Interviewer: What chemical problem does this site on the acyl carrier protein from Arcobacteraceae pose for a nanobody?

Designer: It is mostly grease. Leu28, Ile38, Ile39, Ile42, Ala55, Leu56, Ile58, Val59, Pro60 and Phe63 of the target make an oily surface, with a few polar groups, such as Asn54, Thr43 and Glu46, among them. A binder has to cover that oil snugly and still find partners for the polar groups.

Interviewer: Here are the two chains, each numbered sequentially from its first residue.
Target: MENVDKRVLKVLKSINSIGNFENSNNFLVDGLVDSLDIIRLITLLETEFEISINALDIVPENFDSINSIIKLINSKN
Starting binder: QVQLQESGGGLVQPGGSLRLSCAASGTIAGILAIGWYRQAPGKERELVASILSDGTIEYAESVEGRFTISRDNVKNTLYLQMNSLKPEDTAMYYCRDIWSNSWGQGTQVTVSS

A model of the two together, with the target as the first chain:
Amino acid sequence: MENVDKRVLKVLKSINSIGNFENSNNFLVDGLVDSLDIIRLITLLETEFEISINALDIVPENFDSINSIIKLINSKN
Amino acid sequence: QVQLQESGGGLVQPGGSLRLSCAASGTIAGILAIGWYRQAPGKERELVASILSDGTIEYAESVEGRFTISRDNVKNTLYLQMNSLKPEDTAMYYCRDIWSNSWGQGTQVTVSS
């Protein structure tokens, strides 16, 4: 799928429509998502990209930026 | 930081059973990913079993069918029921909150004839 970064951003905006994800270096530090949002983010990413996110993937470093999420998605393909 | 304390380890013969407990200082139901690791002498820690907040459970191939992970959200306790124990299951067993990278102190399991 083309434009993986735009697809990730779309998912993030579905969780927090006003969040400035594109200019954030760390979503968790910047308060753009909380722990309940991470649960929902995981489900949405699994559906959007047809991947399985496992227990070892569920660490802050994998969900704190668009680039981190893209790296996680790519590790599953 | 969630504090974790393991118990239930001991010496058991091959084929025996043990149940490990991990008491959490906070609400265990809110933990995104929690699991049991083990470290045998001279080896790296390995994930044995895990539960995600949505209830999804995973097992290492070496223990699948013999070990059962569960949690009690009222008692804030994670369990590992270990059946059909083998000498290769001998290890220090750790409870870990994977998201926060919080570890317990460990409980020793020794399977020996």

Designer: In the starting model, the binder's Trp99, in CDR3, covers the most ground, from Leu28 to Phe63. Leu32 and Ala33 in CDR1, Leu52, Ser53 and Glu58 in CDR2, Leu47 in the framework and Ile98 in CDR3 fill in around it. Everything here is computed, not measured: the poses are models, and each shift in binding reflects how a structure prediction model scores that variant's interface.

Interviewer: True or false: the p.Ala33Ile/p.Ile98Pro variant would outperform the starting design in binding the target.

Designer: False; it is predicted to do far worse, so the starting design stays the best. Ile33 still meets the target's Ala55 and Ile58, but Pro98 loses Ile98's contact with Ala55 and only grazes Ile58, Val59 and Pro60. Perhaps the bulkier Ile33 crowds a tight spot, though the pair can't be separated.

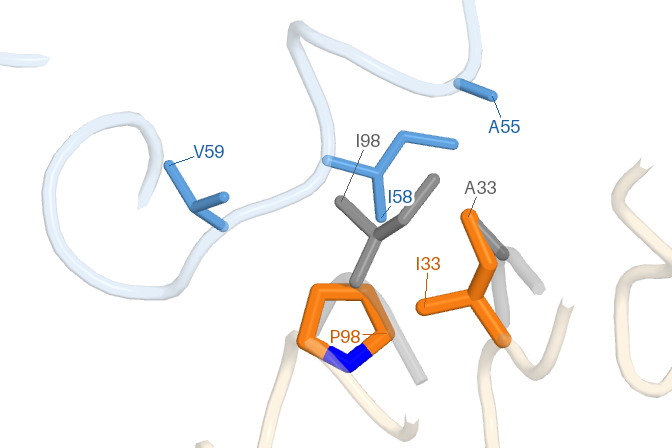
p.Ala33Ile/p.Ile98Pro near target Ala55, Ile58 and Val59, with the old side chains gray, the new ones orange and the target's residues blue. The close-ups each come from a single predicted structure, whose polar contacts are dashed; only those that persist from model to model count as bonds in the text.

Interviewer: I'm wondering whether p.Leu52Thr/p.Asp54Leu, both in CDR2, makes this a weaker binder.

Designer: Not weaker; stronger, by the model's prediction, and it becomes the best design so far. Thr52 keeps Leu52's contacts with Ala55 and Ile58. Asp54 has no steady contact, whereas Leu54 lies against Ile39 and Ile42, where an oily side chain plausibly suits better than a charged one. The binder's Glu58 also gains a hydrogen bond to the target's Asn54, and Ile98 reaches Leu56.

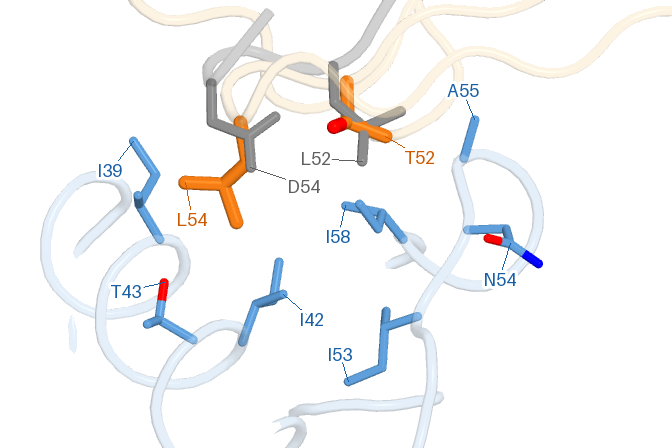
p.Leu52Thr/p.Asp54Leu near target Ile39, Ile42, Ala55 and Ile58.

Interviewer: Assuming the p.Glu58His/p.Trp99Phe variant were built, would it beat the best design so far?

Designer: Probably not; it is predicted to fall short, and the best design so far stands. His58 loses Glu58's contact and hydrogen bond with Asn54. Phe99 still covers Ile38, Ile58, Val59 and Pro60 but no longer reaches Leu28 or Phe63, presumably because its ring is smaller. Either loss could matter.

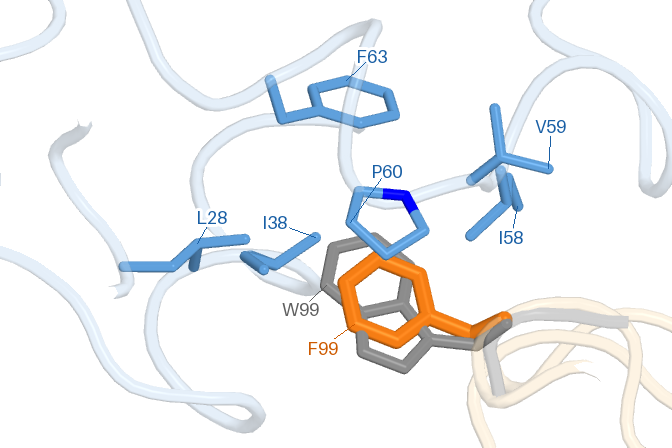
p.Trp99Phe near target Leu28, Ile38, Ile58, Val59, Pro60 and Phe63.

Interviewer: Could p.Ala33Val/p.Ser100Arg cost the binder some of its grip?

Designer: Yes, the predicted grip loosens badly, and the mutations are dropped. Arg100, like Ser100, finds no steady partner. Val33 keeps Ala55 and Ile58, but around it Thr52 loses both of those residues and Leu32 loses Ile58, while Glu58 picks up a hydrogen bond to Ala55's backbone. Valine's extra bulk may be pushing its neighbours away.

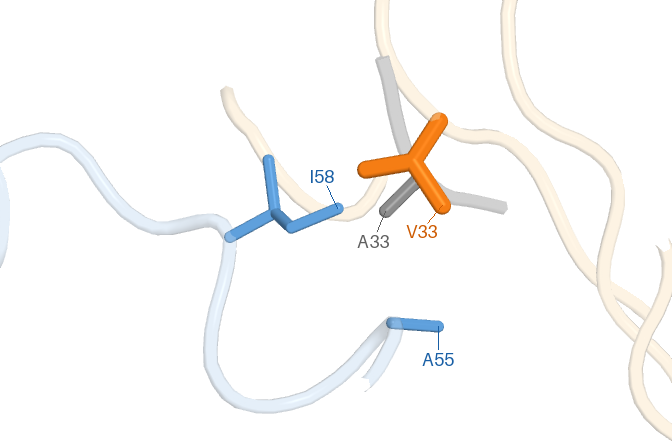
p.Ala33Val near target Ala55 and Ile58.

Interviewer: Could you describe how p.Ile28Leu/p.Ala33Val fares against the best design so far?

Designer: Far worse, by prediction, so nothing is carried forward. Residue 28, in CDR1, has no steady contact before or after. Val33 again holds Ala55 and Ile58 while Thr52 lets go of both, and here Leu54 also loses Ile42. Crowding by valine remains a fair inference.

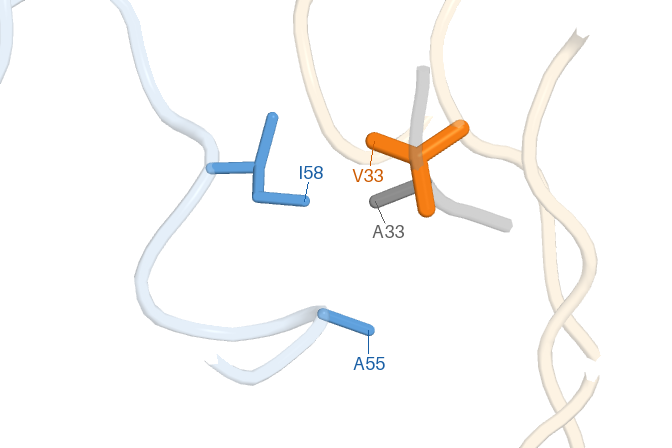
p.Ala33Val, from the design that also carries p.Ile28Leu, near target Ala55 and Ile58.

Interviewer: How does binding shift, if at all, with p.Gly30Leu/p.Ser53Ala?

Designer: It shifts upward in the prediction, and this becomes the best design so far. Gly30, in CDR1, touches nothing steadily; Leu30 lies against the target's Ile39. In CDR2, Ser53 only brushes Ile39, while Ala53 settles on it. Both changes swap little or polar surface for oily surface, which probably suits an isoleucine, but the credit is shared.

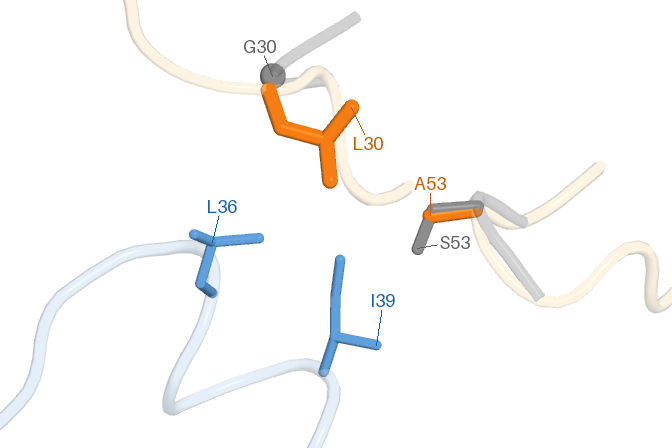
p.Gly30Leu/p.Ser53Ala near target Leu36 and Ile39.

Interviewer: True or false: p.Leu32Val/p.Thr52Ile would outperform the best design so far.

Designer: False; it is predicted to underperform by a wide margin, and the best design so far stays. The mutated sites don't explain why: Val32 keeps Ile38, Ile39 and Ile58, and Ile52 keeps Ala55 and Ile58 and adds Asn54. The losses are next door, where Leu30 leaves Ile39, Ala33 leaves Ala55 and Leu54 leaves Ile42.

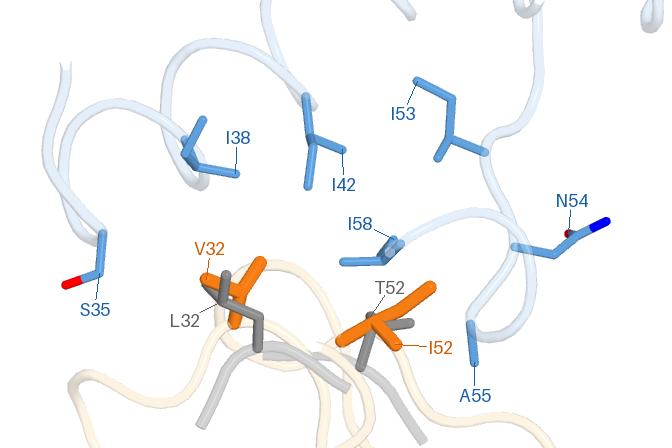
p.Leu32Val/p.Thr52Ile near target Ile38, Asn54, Ala55 and Ile58.

Interviewer: Does p.Ala33Leu/p.Arg96Ser make this a weaker binder?

Designer: Yes, a far weaker one, as predicted, so both mutations are dropped. The model can't settle on a pose, so there are no new contacts to read. Before the change, Ala33 sits on Ala55 and Ile58, and Arg96, in CDR3, merely skims Leu56. Leucine may simply be too big for position 33.

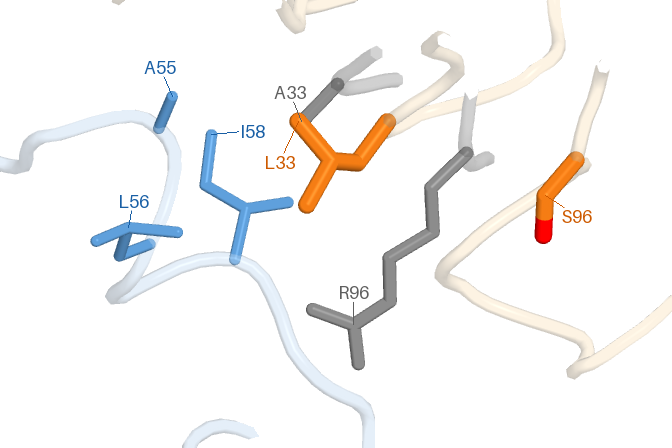
p.Ala33Leu/p.Arg96Ser near target Ala55, Leu56 and Ile58.

Interviewer: If p.Leu30Ser/p.Ala33Val were built, would it beat the best design so far?

Designer: Most likely not; the prediction is far worse, and the best design so far is unchanged. Ser30, small and polar, gives up Leu30's contact with Ile39. Val33 keeps its own contacts, yet Thr52 again loses Ala55 and Ile58, and Leu54 loses Ile42. The pair doesn't show which change hurts more.

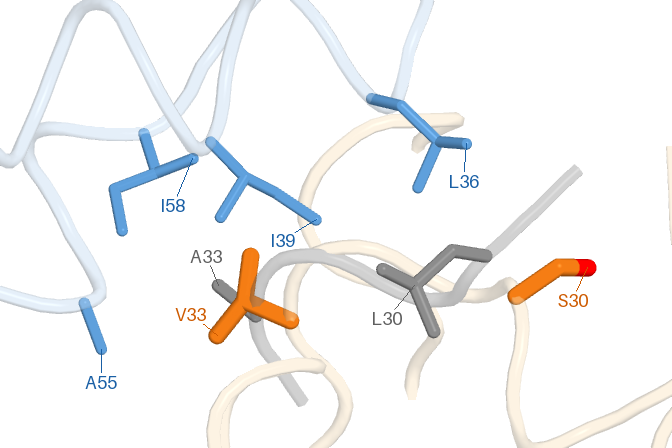
p.Leu30Ser/p.Ala33Val near target Leu36, Ile39, Ala55 and Ile58.

Interviewer: Could p.Ala53Gly/p.Ile98Met loosen the grip?

Designer: Yes, severely, according to the model, so neither mutation is kept. Gly53 has no side chain to set against Ile39, and Leu30 loses that residue too. Met98 still meets Ala55 and Leu56 as Ile98 does, so its contacts give no sign of whether it contributes to the drop.

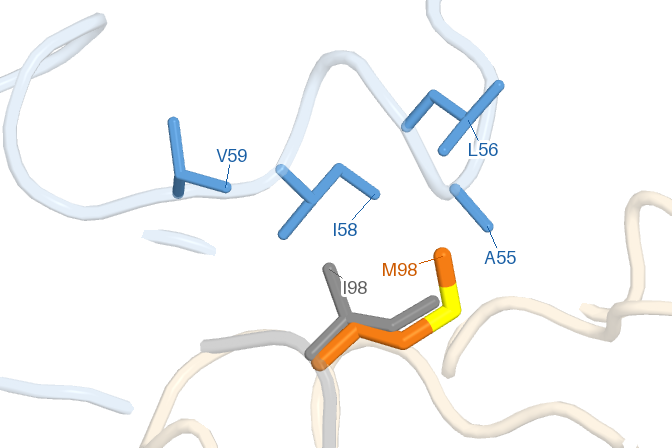
p.Ile98Met near target Ala55, Leu56, Ile58 and Val59.

Interviewer: How does p.Leu30Gly/p.Ala33Val compare?

Designer: Far worse, as predicted, and the best design so far holds. Gly30 leaves Ile39 uncovered. Val33 stays on Ala55 and Ile58, but Thr52 drops both and Leu32 drops Ile58. That disturbance keeps appearing beside Val33, whatever accompanies it, which fits a tight spot.

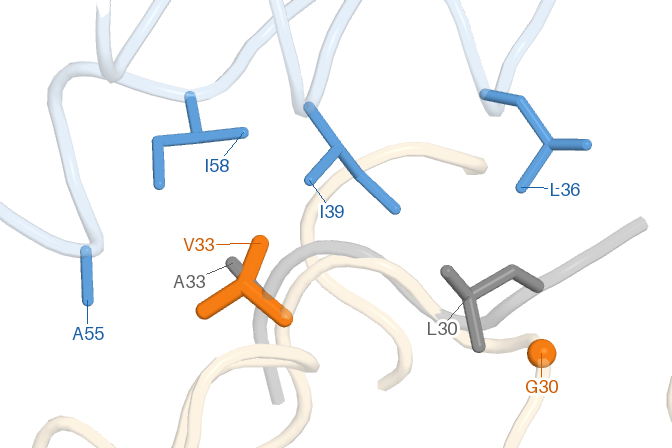
p.Leu30Gly/p.Ala33Val near target Leu36, Ile39, Ala55 and Ile58.

Interviewer: Which way does binding shift, if at all, with p.Ala53Val/p.Ile98Ser?

Designer: Downward, and far, in the prediction; the best design so far remains. Val53 keeps Ile39, though neighbouring Leu54 loses it. Ser98 trades Ile98's packing on Ala55 and Leu56 for a hydrogen bond to Ala55's backbone, probably a poor exchange on so oily a surface.

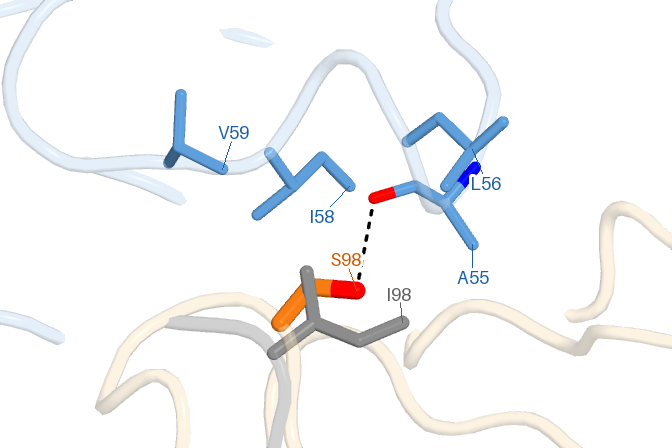
p.Ile98Ser near target Ala55, Leu56, Ile58 and Val59.

Interviewer: True or false: p.Leu30Gln/p.Ile98Gln would outperform the best design so far.

Designer: False; it is predicted to underperform, and the mutations go no further. The contacts don't show why: Gln30 keeps Ile39, and Gln98 keeps Ala55 and Leu56 and adds Val59. A plausible reason is that two polar side chains now sit against oily residues.

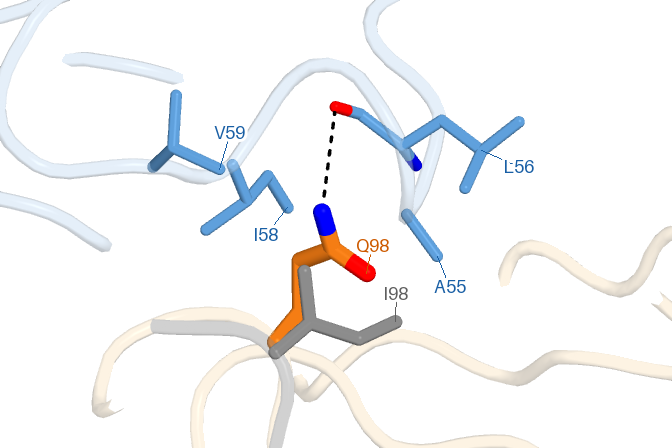
p.Ile98Gln near target Ala55, Leu56, Ile58 and Val59.

Interviewer: And p.Leu30Tyr/p.Leu54Ser: does it make a weaker binder?

Designer: Yes, a weaker one by prediction, so the best design so far keeps its place. Tyr30 moves off Ile39 and onto Leu36. Ser54 abandons Ile39 and Ile42 and just grazes Thr43 and Glu46; it is likely too short and polar to replace leucine there.

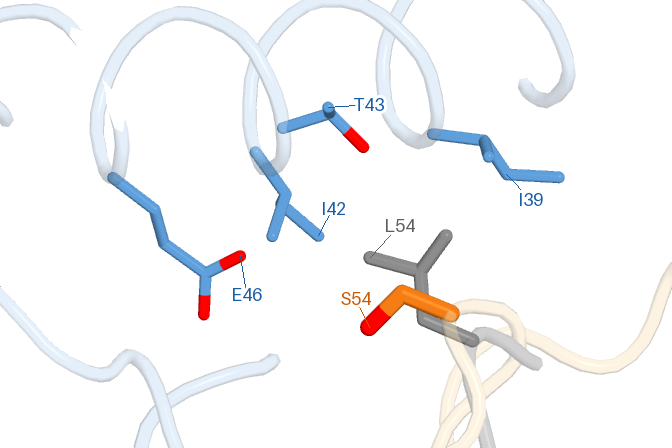
p.Leu54Ser near target Ile39, Ile42, Thr43 and Glu46.

Interviewer: Assuming p.Ile98Met/p.Trp99Ala were built, would it beat the best design so far?

Designer: Probably not; it is expected to fall far short, and it is set aside. The modelled pose is too uncertain to read. Trp99 spans six target residues, from Leu28 to Phe63, and alanine is far too small to cover them, which may be why the pose falls apart.

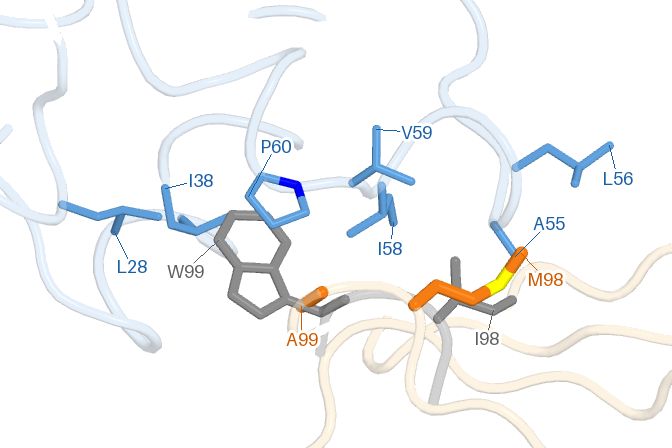
p.Ile98Met/p.Trp99Ala near target Leu28, Ile38, Ala55, Leu56, Ile58 and Pro60.

Interviewer: Does p.Thr52Glu/p.Leu54Thr cost the binder any grip?

Designer: Yes, the predicted grip loosens, and the best design so far stays. Glu52 still meets Ala55 and Ile58, though it brings a charge to them. Thr54 has only fleeting contact with Ile39, Ile42 and Thr43, plausibly because it is smaller and more polar than leucine.

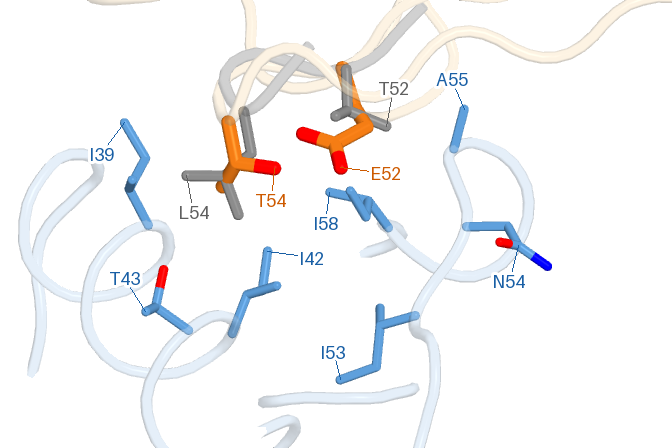
p.Thr52Glu/p.Leu54Thr near target Ile39, Ile42, Ala55 and Ile58.

Interviewer: How does p.Ala33Trp/p.Trp99Val fare?

Designer: Far worse, as predicted, and it isn't carried forward. The model offers no trustworthy pose. Putting the large ring at 33 and a small side chain at 99 probably reverses what the two places can hold.

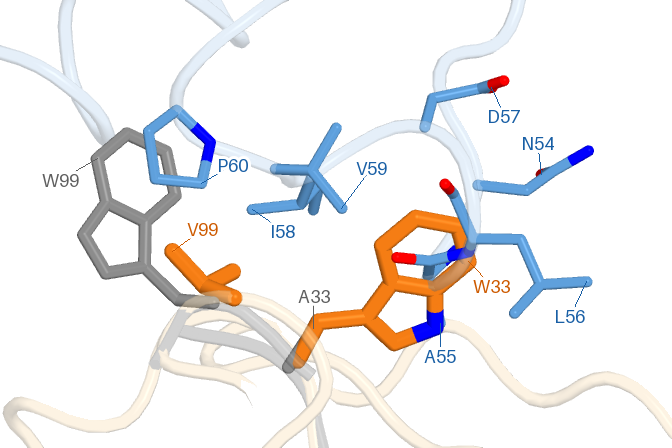
p.Ala33Trp/p.Trp99Val laid onto the earlier design's pose, near target Ala55, Ile58, Val59 and Pro60.

Interviewer: Which design comes out on top?

Designer: The one carrying p.Gly30Leu/p.Leu52Thr/p.Ser53Ala/p.Asp54Leu, predicted to bind far better than the start, with a confidently modelled interface.
Final binder: QVQLQESGGGLVQPGGSLRLSCAASGTIALILAIGWYRQAPGKERELVASITALGTIEYAESVEGRFTISRDNVKNTLYLQMNSLKPEDTAMYYCRDIWSNSWGQGTQVTVSS

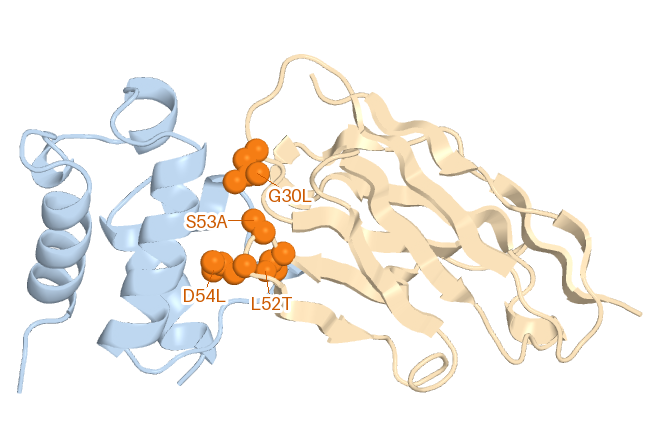
The whole final complex, with the target pale blue, the binder pale orange and the side chains that differ from the start shown as orange spheres.

Interviewer: So what does this target want from a binder?

Designer: The predictions favor a large aromatic at 99, and tryptophan above all: phenylalanine, valine and alanine all come with losses, though always alongside a second mutation. They favor alanine at 33, since isoleucine, valine, leucine and tryptophan each accompany a steep drop. Near Ile39 and Ile42, they favor leucine at 54 over aspartate, serine or threonine, and leucine at 30 over the glycine, serine, glutamine and tyrosine tried. Alanine at 53 looks better than serine, glycine or valine, and isoleucine at 98 better than proline, methionine, serine or glutamine.

Threonine at 52 does well beside Ala55 and Ile58, Leu32 is best left alone, and Glu58 is worth keeping for Asn54. What to avoid is bulk at 33, a small side chain at 99, and polar or missing side chains facing Ile39 and Ile42. Because the mutations always come in pairs, each of these is a lean, not a proof, and only an experiment can say whether the design binds.